Designing a minibinder for Nocardioides hemerythrin

The target is hemerythrin from Nocardioides sp. Root122.

Target sequence: MCHYCGCRQIPLIRDYIAEHELALALGARALEEAGRGALVDAQATVAEMRAELVRHWQGEEEGVFALMRTDELYREHIDPLIAEHRELDALLARLDMTSAADRTRLREEVEELKVHISKEEDGLFPVTLVEFNGPEWDAAIAAWERAHPGRTISVD

Starting binder: NLEIGIRIIGDIFLRLVSNGNFGPDSEFLFRVLERILKESKDPRIKELVKEILEEAEERVYEYKKRQ

Modelled complex:
Amino acid sequence: MCHYCGCRQIPLIRDYIAEHELALALGARALEEAGRGALVDAQATVAEMRAELVRHWQGEEEGVFALMRTDELYREHIDPLIAEHRELDALLARLDMTSAADRTRLREEVEELKVHISKEEDGLFPVTLVEFNGPEWDAAIAAWERAHPGRTISVD
Amino acid sequence: NLEIGIRIIGDIFLRLVSNGNFGPDSEFLFRVLERILKESKDPRIKELVKEILEEAEERVYEYKKRQ
């Protein structure tokens, strides 16, 4: 579904969104691999999903989240998102794809991740357009680059 | 640009309430818009936010009427 193209193409926000799409694709791939019995592959895909999310969360939490949560209105929205990051990280760290219960849990978590992503893409990220000026964008981009060593945000 | 950001937030907010989503996502955007309305000294900005909020009231009314 096409969301707001206006903010979804802005540097940094665009890159966060691509990371969301990758994380969901990796979750779906792990479930597909498990469904056809490729449990070793599924476990590796979960590890990849977690690694991508850890870098993504660091970029968000040290950048946009840190900058905005100095404001109580935004902190009330952001702190639950951070808690959800911690919960998913703990799950992915312990997830054993040879367990049927864990495979069911992952399927549930992928759906919960979509809801989490919506809170960011249709809530917090659009607000950055109202709140951020050049220095805030620079600081948030720098945080993203620290979380992704060797990569830079294209600001064309 | 503040005006562009408000229009994007407004469009998302209006779509959420039109679809009956009155939960945390729409409440957050409502609180953001309401704060902008209260704190802005720019009549153009206040008018823009007022228009968004008035349209939202109409869409909430229409949604609830269908229930």

Every structure and every effect on binding described here comes from computation, not from experiment.

1. What is the call on I6V: keep, cut, or indifferent? Indifferent; predicted binding is flat. Position 6, in the binder's first helix, only grazes the target's V130, whether it holds isoleucine or the smaller valine. The missing carbon probably contributes little. The starting binder remains the working design.

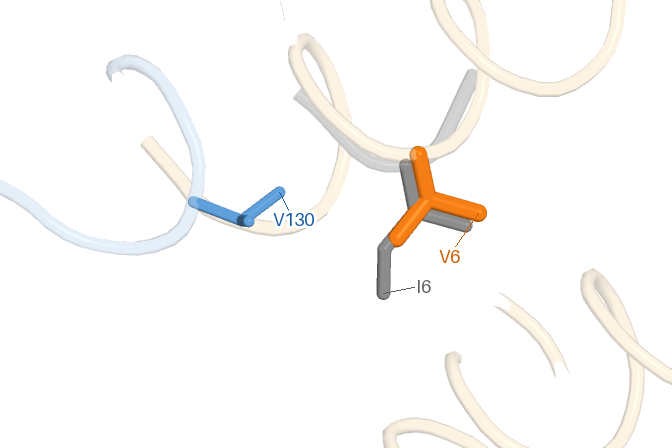
I6V beside the target's V130, with the old side chain in gray, the new one in orange and the target's residues in blue. In every panel, a dashed line is a polar contact in that particular model; the description keeps to bonds found in a majority of the models.

2. Which word fits the predicted binding of L29V/V32A, stronger or weaker? Weaker, by a wide margin. In the working design these second-helix residues rest against the target, L29 on G123 and V32 on V127. With both shortened, the binder cannot be placed reliably at all. Lost hydrophobic contact is a plausible cause, though this mutant cannot apportion it between the edits. Both are dropped.

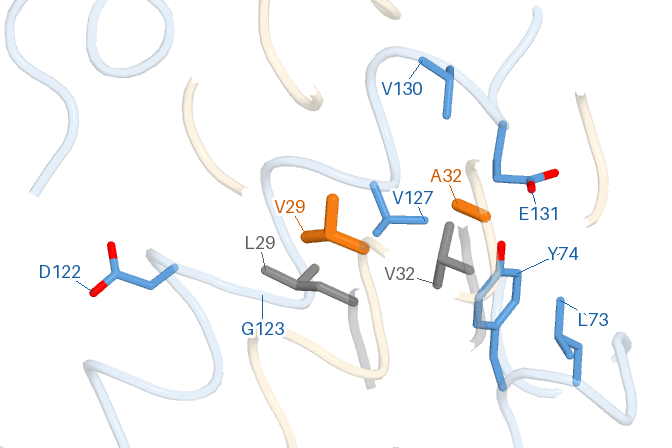
L29V/V32A with nearby target residues, including Y74, G123 and V127.

3. Is R7Y predicted to bind more strongly or more weakly than the working design? Neither; it is about on par. Neither arginine nor tyrosine at this first-helix position makes lasting contact with the target, which likely explains why trading a charge for a ring matters so little. R7 stays.

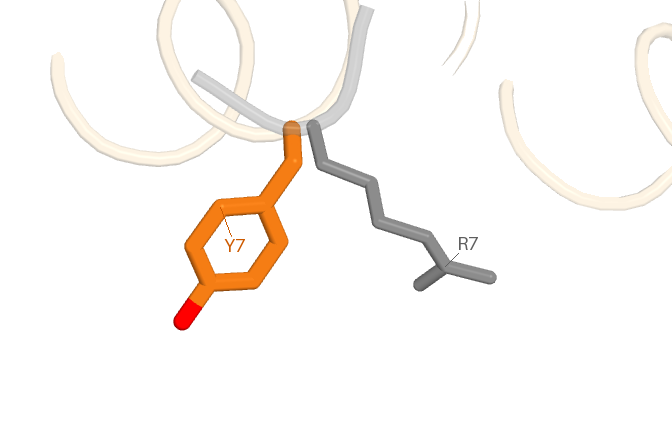
R7Y, with no target residue close enough to draw.

4. Up, down, or flat: where does G5N/F28M take predicted binding? Down. In the first helix, G5 only skims the target's L129 and V130, whereas asparagine presses on L129 and hydrogen-bonds to its backbone. In the second, methionine keeps F28's contacts with the target's Y74, H77, G123 and L124 but misses V127. The binder's I9 also loses V127, and its R35 loses L73. Either edit could be responsible, and neither is kept.

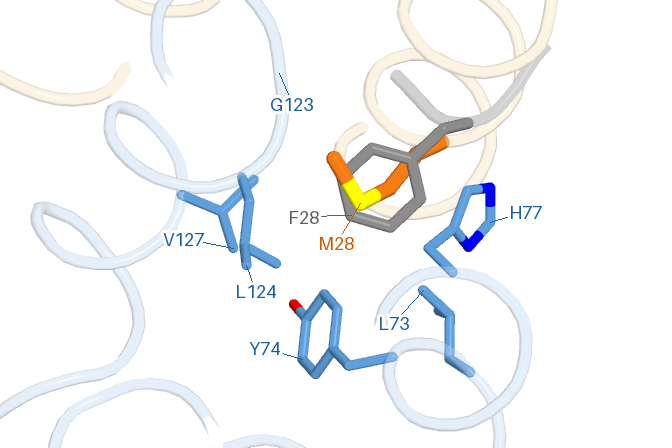
The F28M edit among the target's L73, Y74, H77, G123, L124 and V127.

5. Is L29A expected to be a poorer binder than the working design? No, an equivalent one. Alanine gives up the leucine's contact with the target's G123, apparently at little cost. This makes V32A the likelier culprit in mutant 2, although valine at position 29 is untested alone and could behave differently from alanine. The working design keeps L29.

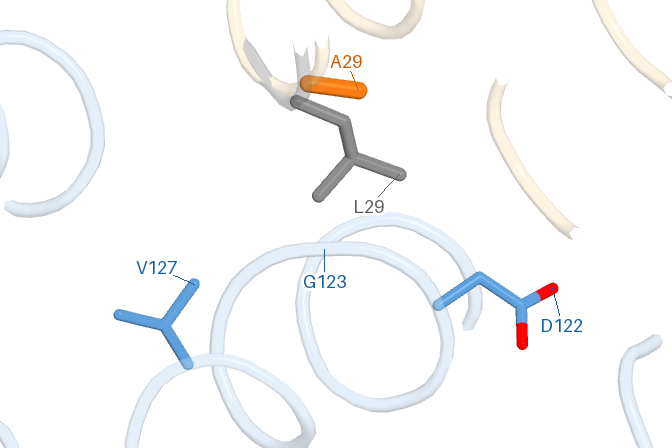
L29A near the target's D122, G123 and V127.

6. Does I9N/D11W make the binder stick better in the model? No, predicted binding gets worse. The binder's I9 lies on a hydrophobic patch formed by the target's P126, V127 and V130. Asparagine hydrogen-bonds to the P126 backbone but loses V130, as does the binder's I36. Further along the first helix, tryptophan touches the target's M1 and Y4 but lacks D11's backbone hydrogen bond with Y4. A polar amide may suit the greasy patch poorly, but the two effects cannot be separated. Both edits are discarded.

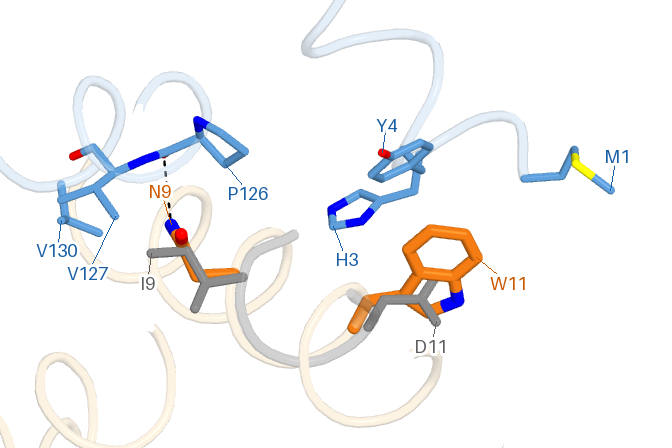
I9N/D11W with the target's M1, H3, Y4, P126, V127 and V130.

7. Keep, cut, or indifferent on I12S/L29A? Cut; predicted binding worsens. I12, in the first helix, spans the target's Y4, D122 and P126, while the small, polar serine reaches only D122. A29 again lets go of G123, and the binder's R35 loses its bonds to Y74 and E131. Since L29A alone is neutral, the loss points to I12S, probably because serine cannot cover the tyrosine and proline rings.

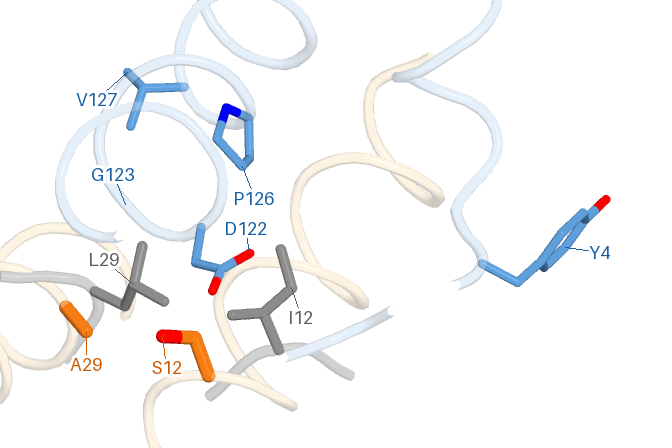
I12S/L29A with the target's Y4, D122, G123, P126 and V127.

8. Stronger or weaker: which describes the predicted binding of G5R? Weaker. Like asparagine in mutant 4, arginine leans on the target's L129 and hydrogen-bonds to its backbone. Elsewhere, however, the binder's I8 trades G6 for L129, R35 loses its salt bridge to E131, and I36 leaves V130. A side chain here may crowd the target and disturb the fit of both helices, which would also be consistent with mutant 4. G5 stays.

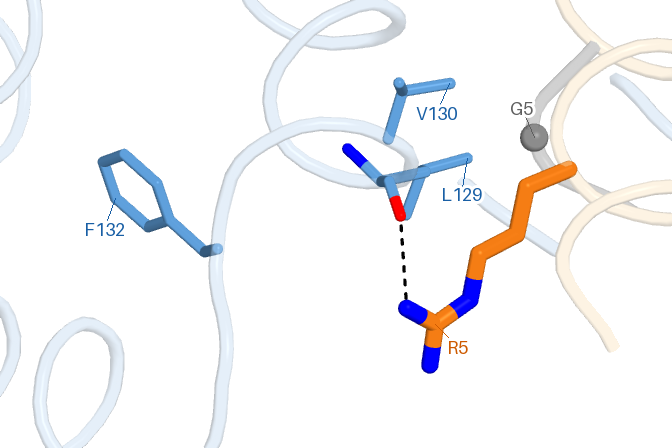
G5R beside the target's L129, V130 and F132.

9. Is D25N a stronger or weaker binder than the working design, as modelled? Stronger. Near the start of the second helix, D25 only brushes the target's K119. Asparagine settles against K119 and D122 and hydrogen-bonds to the S118 backbone. The likely reason is that an amide can donate a hydrogen bond, which a charged aspartate cannot, and is not repelled by the acidic D122. The gain comes even though the binder's R35 loses E131, so that loss alone need not explain mutants 7 and 8. D25N joins the working design.

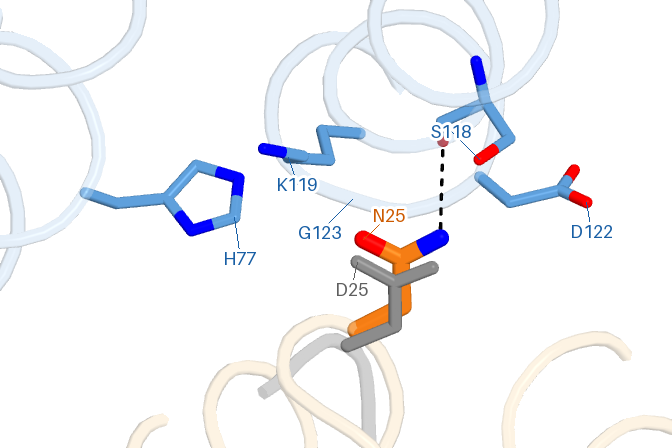
D25N with the target's H77, S118, K119, D122 and G123.

10. Does I9M move predicted binding up, down, or leave it flat? It leaves it flat. Methionine covers the same target residues as isoleucine, P126, V127 and V130. The patch seems to accept a flexible hydrophobic chain as readily as a branched one. I9 is retained.

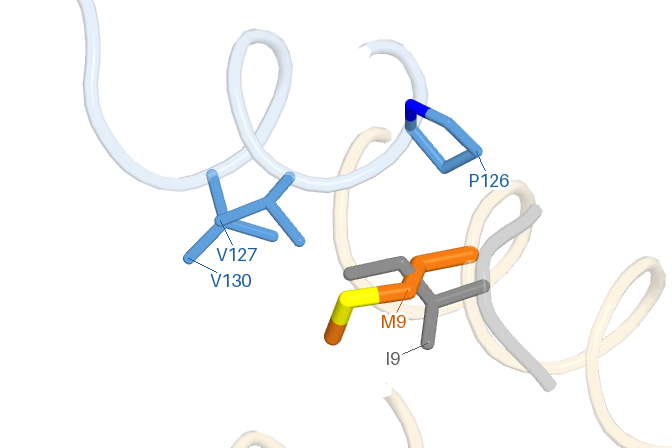
I9M against the target's P126, V127 and V130.

11. Is F28Q predicted to be a poorer binder than the working design? Yes, far poorer. The binder's F28 nestles among the target's Y74, H77, G123, L124 and V127, and with glutamine there the model finds no dependable binding arrangement. Burying a polar amide on this largely nonpolar surface probably costs its bonds to water and returns little. The edit is rejected.

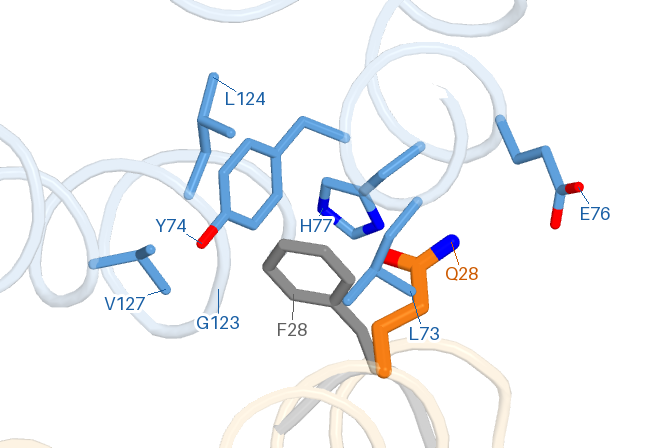
F28Q laid onto the earlier design's pose, with target residues including Y74, H77, G123, L124 and V127.

12. Would R15Y help the binder hold on to the target? No, predicted binding stays roughly where it is. R15, in the first helix, has only glancing contact with the target's Y4, and tyrosine lies against H3 instead. This contact at the edge of the site seems to add little, and R15 stays.

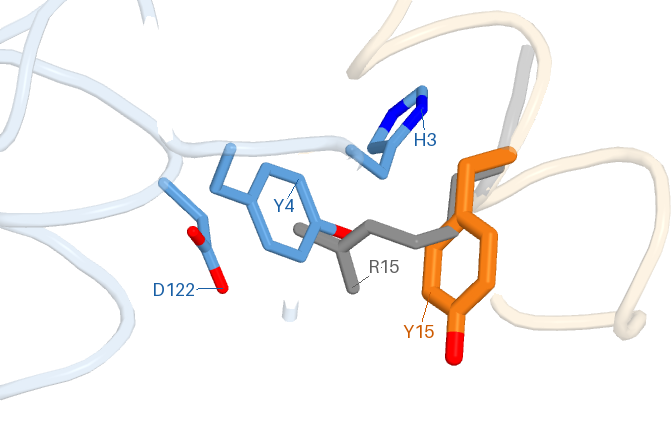
R15Y near the target's H3, Y4 and D122.

13. What is the verdict on I8K/R35V: keep, cut, or indifferent? Cut; predicted binding falls sharply. The binder's I8 touches the target's G6 and L129, while lysine keeps L129 and swaps G6 for C5, hydrogen-bonding to its backbone. In the second helix, R35 forms a salt bridge with the target's D71, hydrogen-bonds to Y74 and lies along L73. Valine manages only a faint touch on L73. Losing those polar bonds is a plausible cause, but the new charge at position 8 may contribute too.

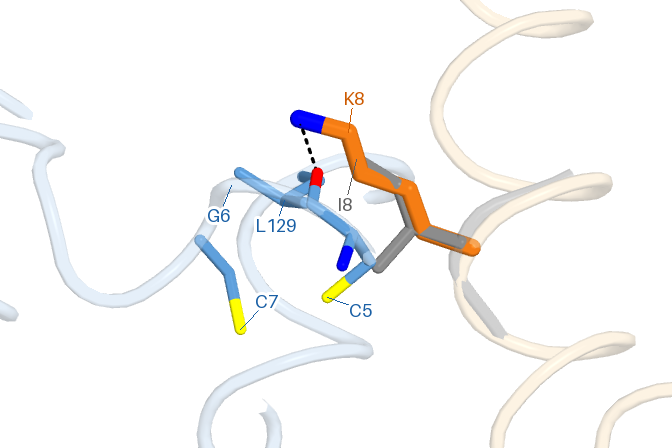
The I8K edit beside the target's C5, G6, C7 and L129.

14. Which word suits the predicted binding of I8V/F28L, stronger or weaker? Stronger. Valine preserves I8's contacts with the target's G6 and L129. Leucine holds on to Y74, H77 and G123 while giving up F28's L124 and V127. Around it, the binder's P24 gains K119, N25 gains G123 and V32 gains Y74, though L29 loses G123. Smaller side chains that remain hydrophobic may let the helices seat better, but neither edit is tested alone, so the credit belongs to the pair. Both enter the working design.

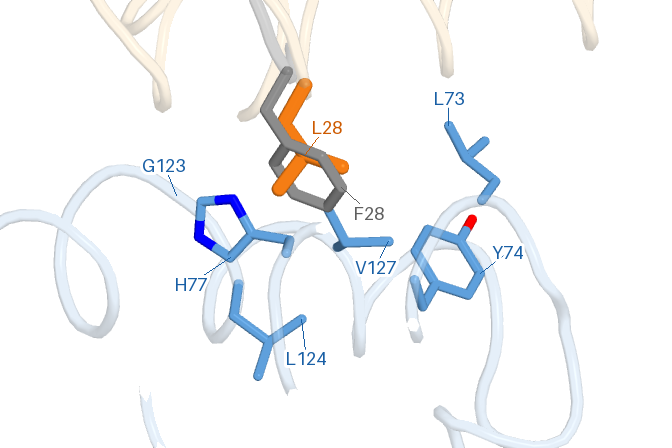
The F28L edit among the target's L73, Y74, H77, G123, L124 and V127.

15. Is K64I expected to bind more strongly or more weakly than the working design? Neither; the two are about level. Position 64 is in the binder's third helix, and neither lysine nor isoleucine engages the target from there. The added hydrophobic group presumably has nothing on the target to cover. K64 stays.

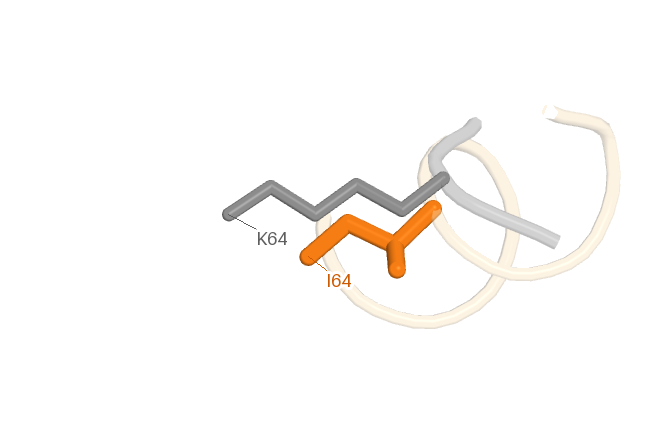
K64I, with no target residue near enough to draw.

16. Up, down, or flat: what does I9V do to predicted binding? Flat. The shorter valine keeps the target's P126 but no longer reaches V127 or V130. Meanwhile the binder's V8 picks up Y4 and L29 regains G123, which may compensate. Together with I9M, this suggests that position 9 tolerates hydrophobic side chains of different sizes. The working design is unchanged.

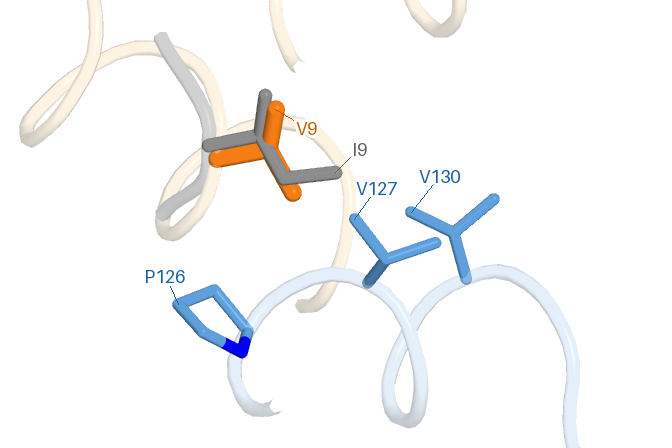
I9V with the target's P126, V127 and V130.

17. Is R35Q a poorer binder than the working design, by prediction? Yes, much poorer. In the working design, R35 forms salt bridges with the target's D71 and E131, hydrogen-bonds to Y74 and rests on L73. The shorter, neutral glutamine only grazes L73. The binder also loses contacts elsewhere, including I9 with V127, P24 with K119 and the hydrogen bond from N25 to S118. This single edit suggests that arginine's reach and charge anchor the interface, which fits mutant 13 as well. R35 stays.

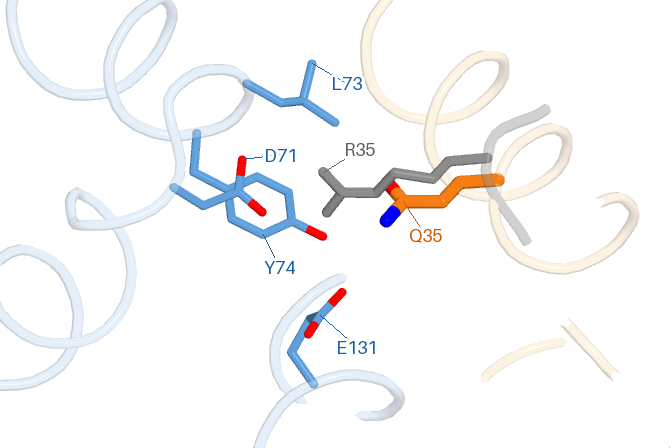
R35Q with the target's D71, L73, Y74 and E131.

The best design overall is mutant 14, which carries I8V/D25N/F28L. It is predicted to bind better than the starting binder, and its interface is modelled with confidence.

Final binder: NLEIGIRVIGDIFLRLVSNGNFGPNSELLFRVLERILKESKDPRIKELVKEILEEAEERVYEYKKRQ

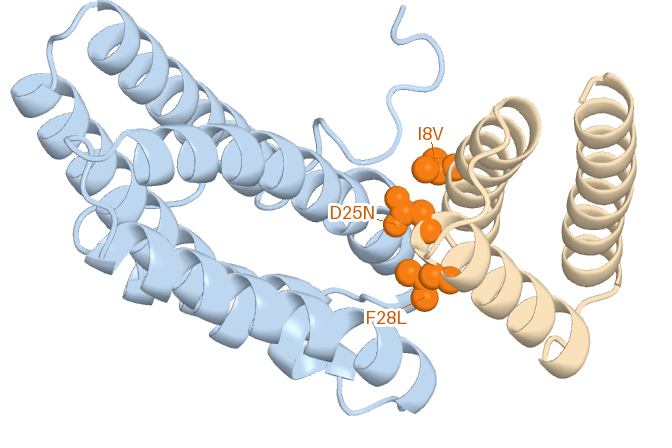
The whole final complex, with the target in pale blue, the binder in pale orange and the side chains that differ from the start as orange spheres.

What does this target want from a binder? The predictions favor a hydrophobic face, built from the first two helices, with well-placed polar groups at its edges. Binder position 28 needs a nonpolar side chain against the target's Y74, H77 and G123, and leucine there does best in combination with valine at position 8. Position 12 favors a hydrophobe large enough to reach the target's P126, and V32 appears worth preserving over Y74 and V127. Position 9 accepts isoleucine, methionine or valine. At the edges, the predictions favor arginine at position 35, facing the target's D71, Y74 and E131, and a neutral asparagine at position 25, bonding to S118 beside D122.

The predictions argue against glutamine at binder position 28, serine at 12, a short uncharged residue at 35, and replacing G5 with a large side chain. The edits tried singly at positions 6, 7, 15, 29 and 64 make little computed difference. A new hydrogen bond is no guarantee of a predicted gain, since several mutants form one and still fare worse while losing contacts elsewhere.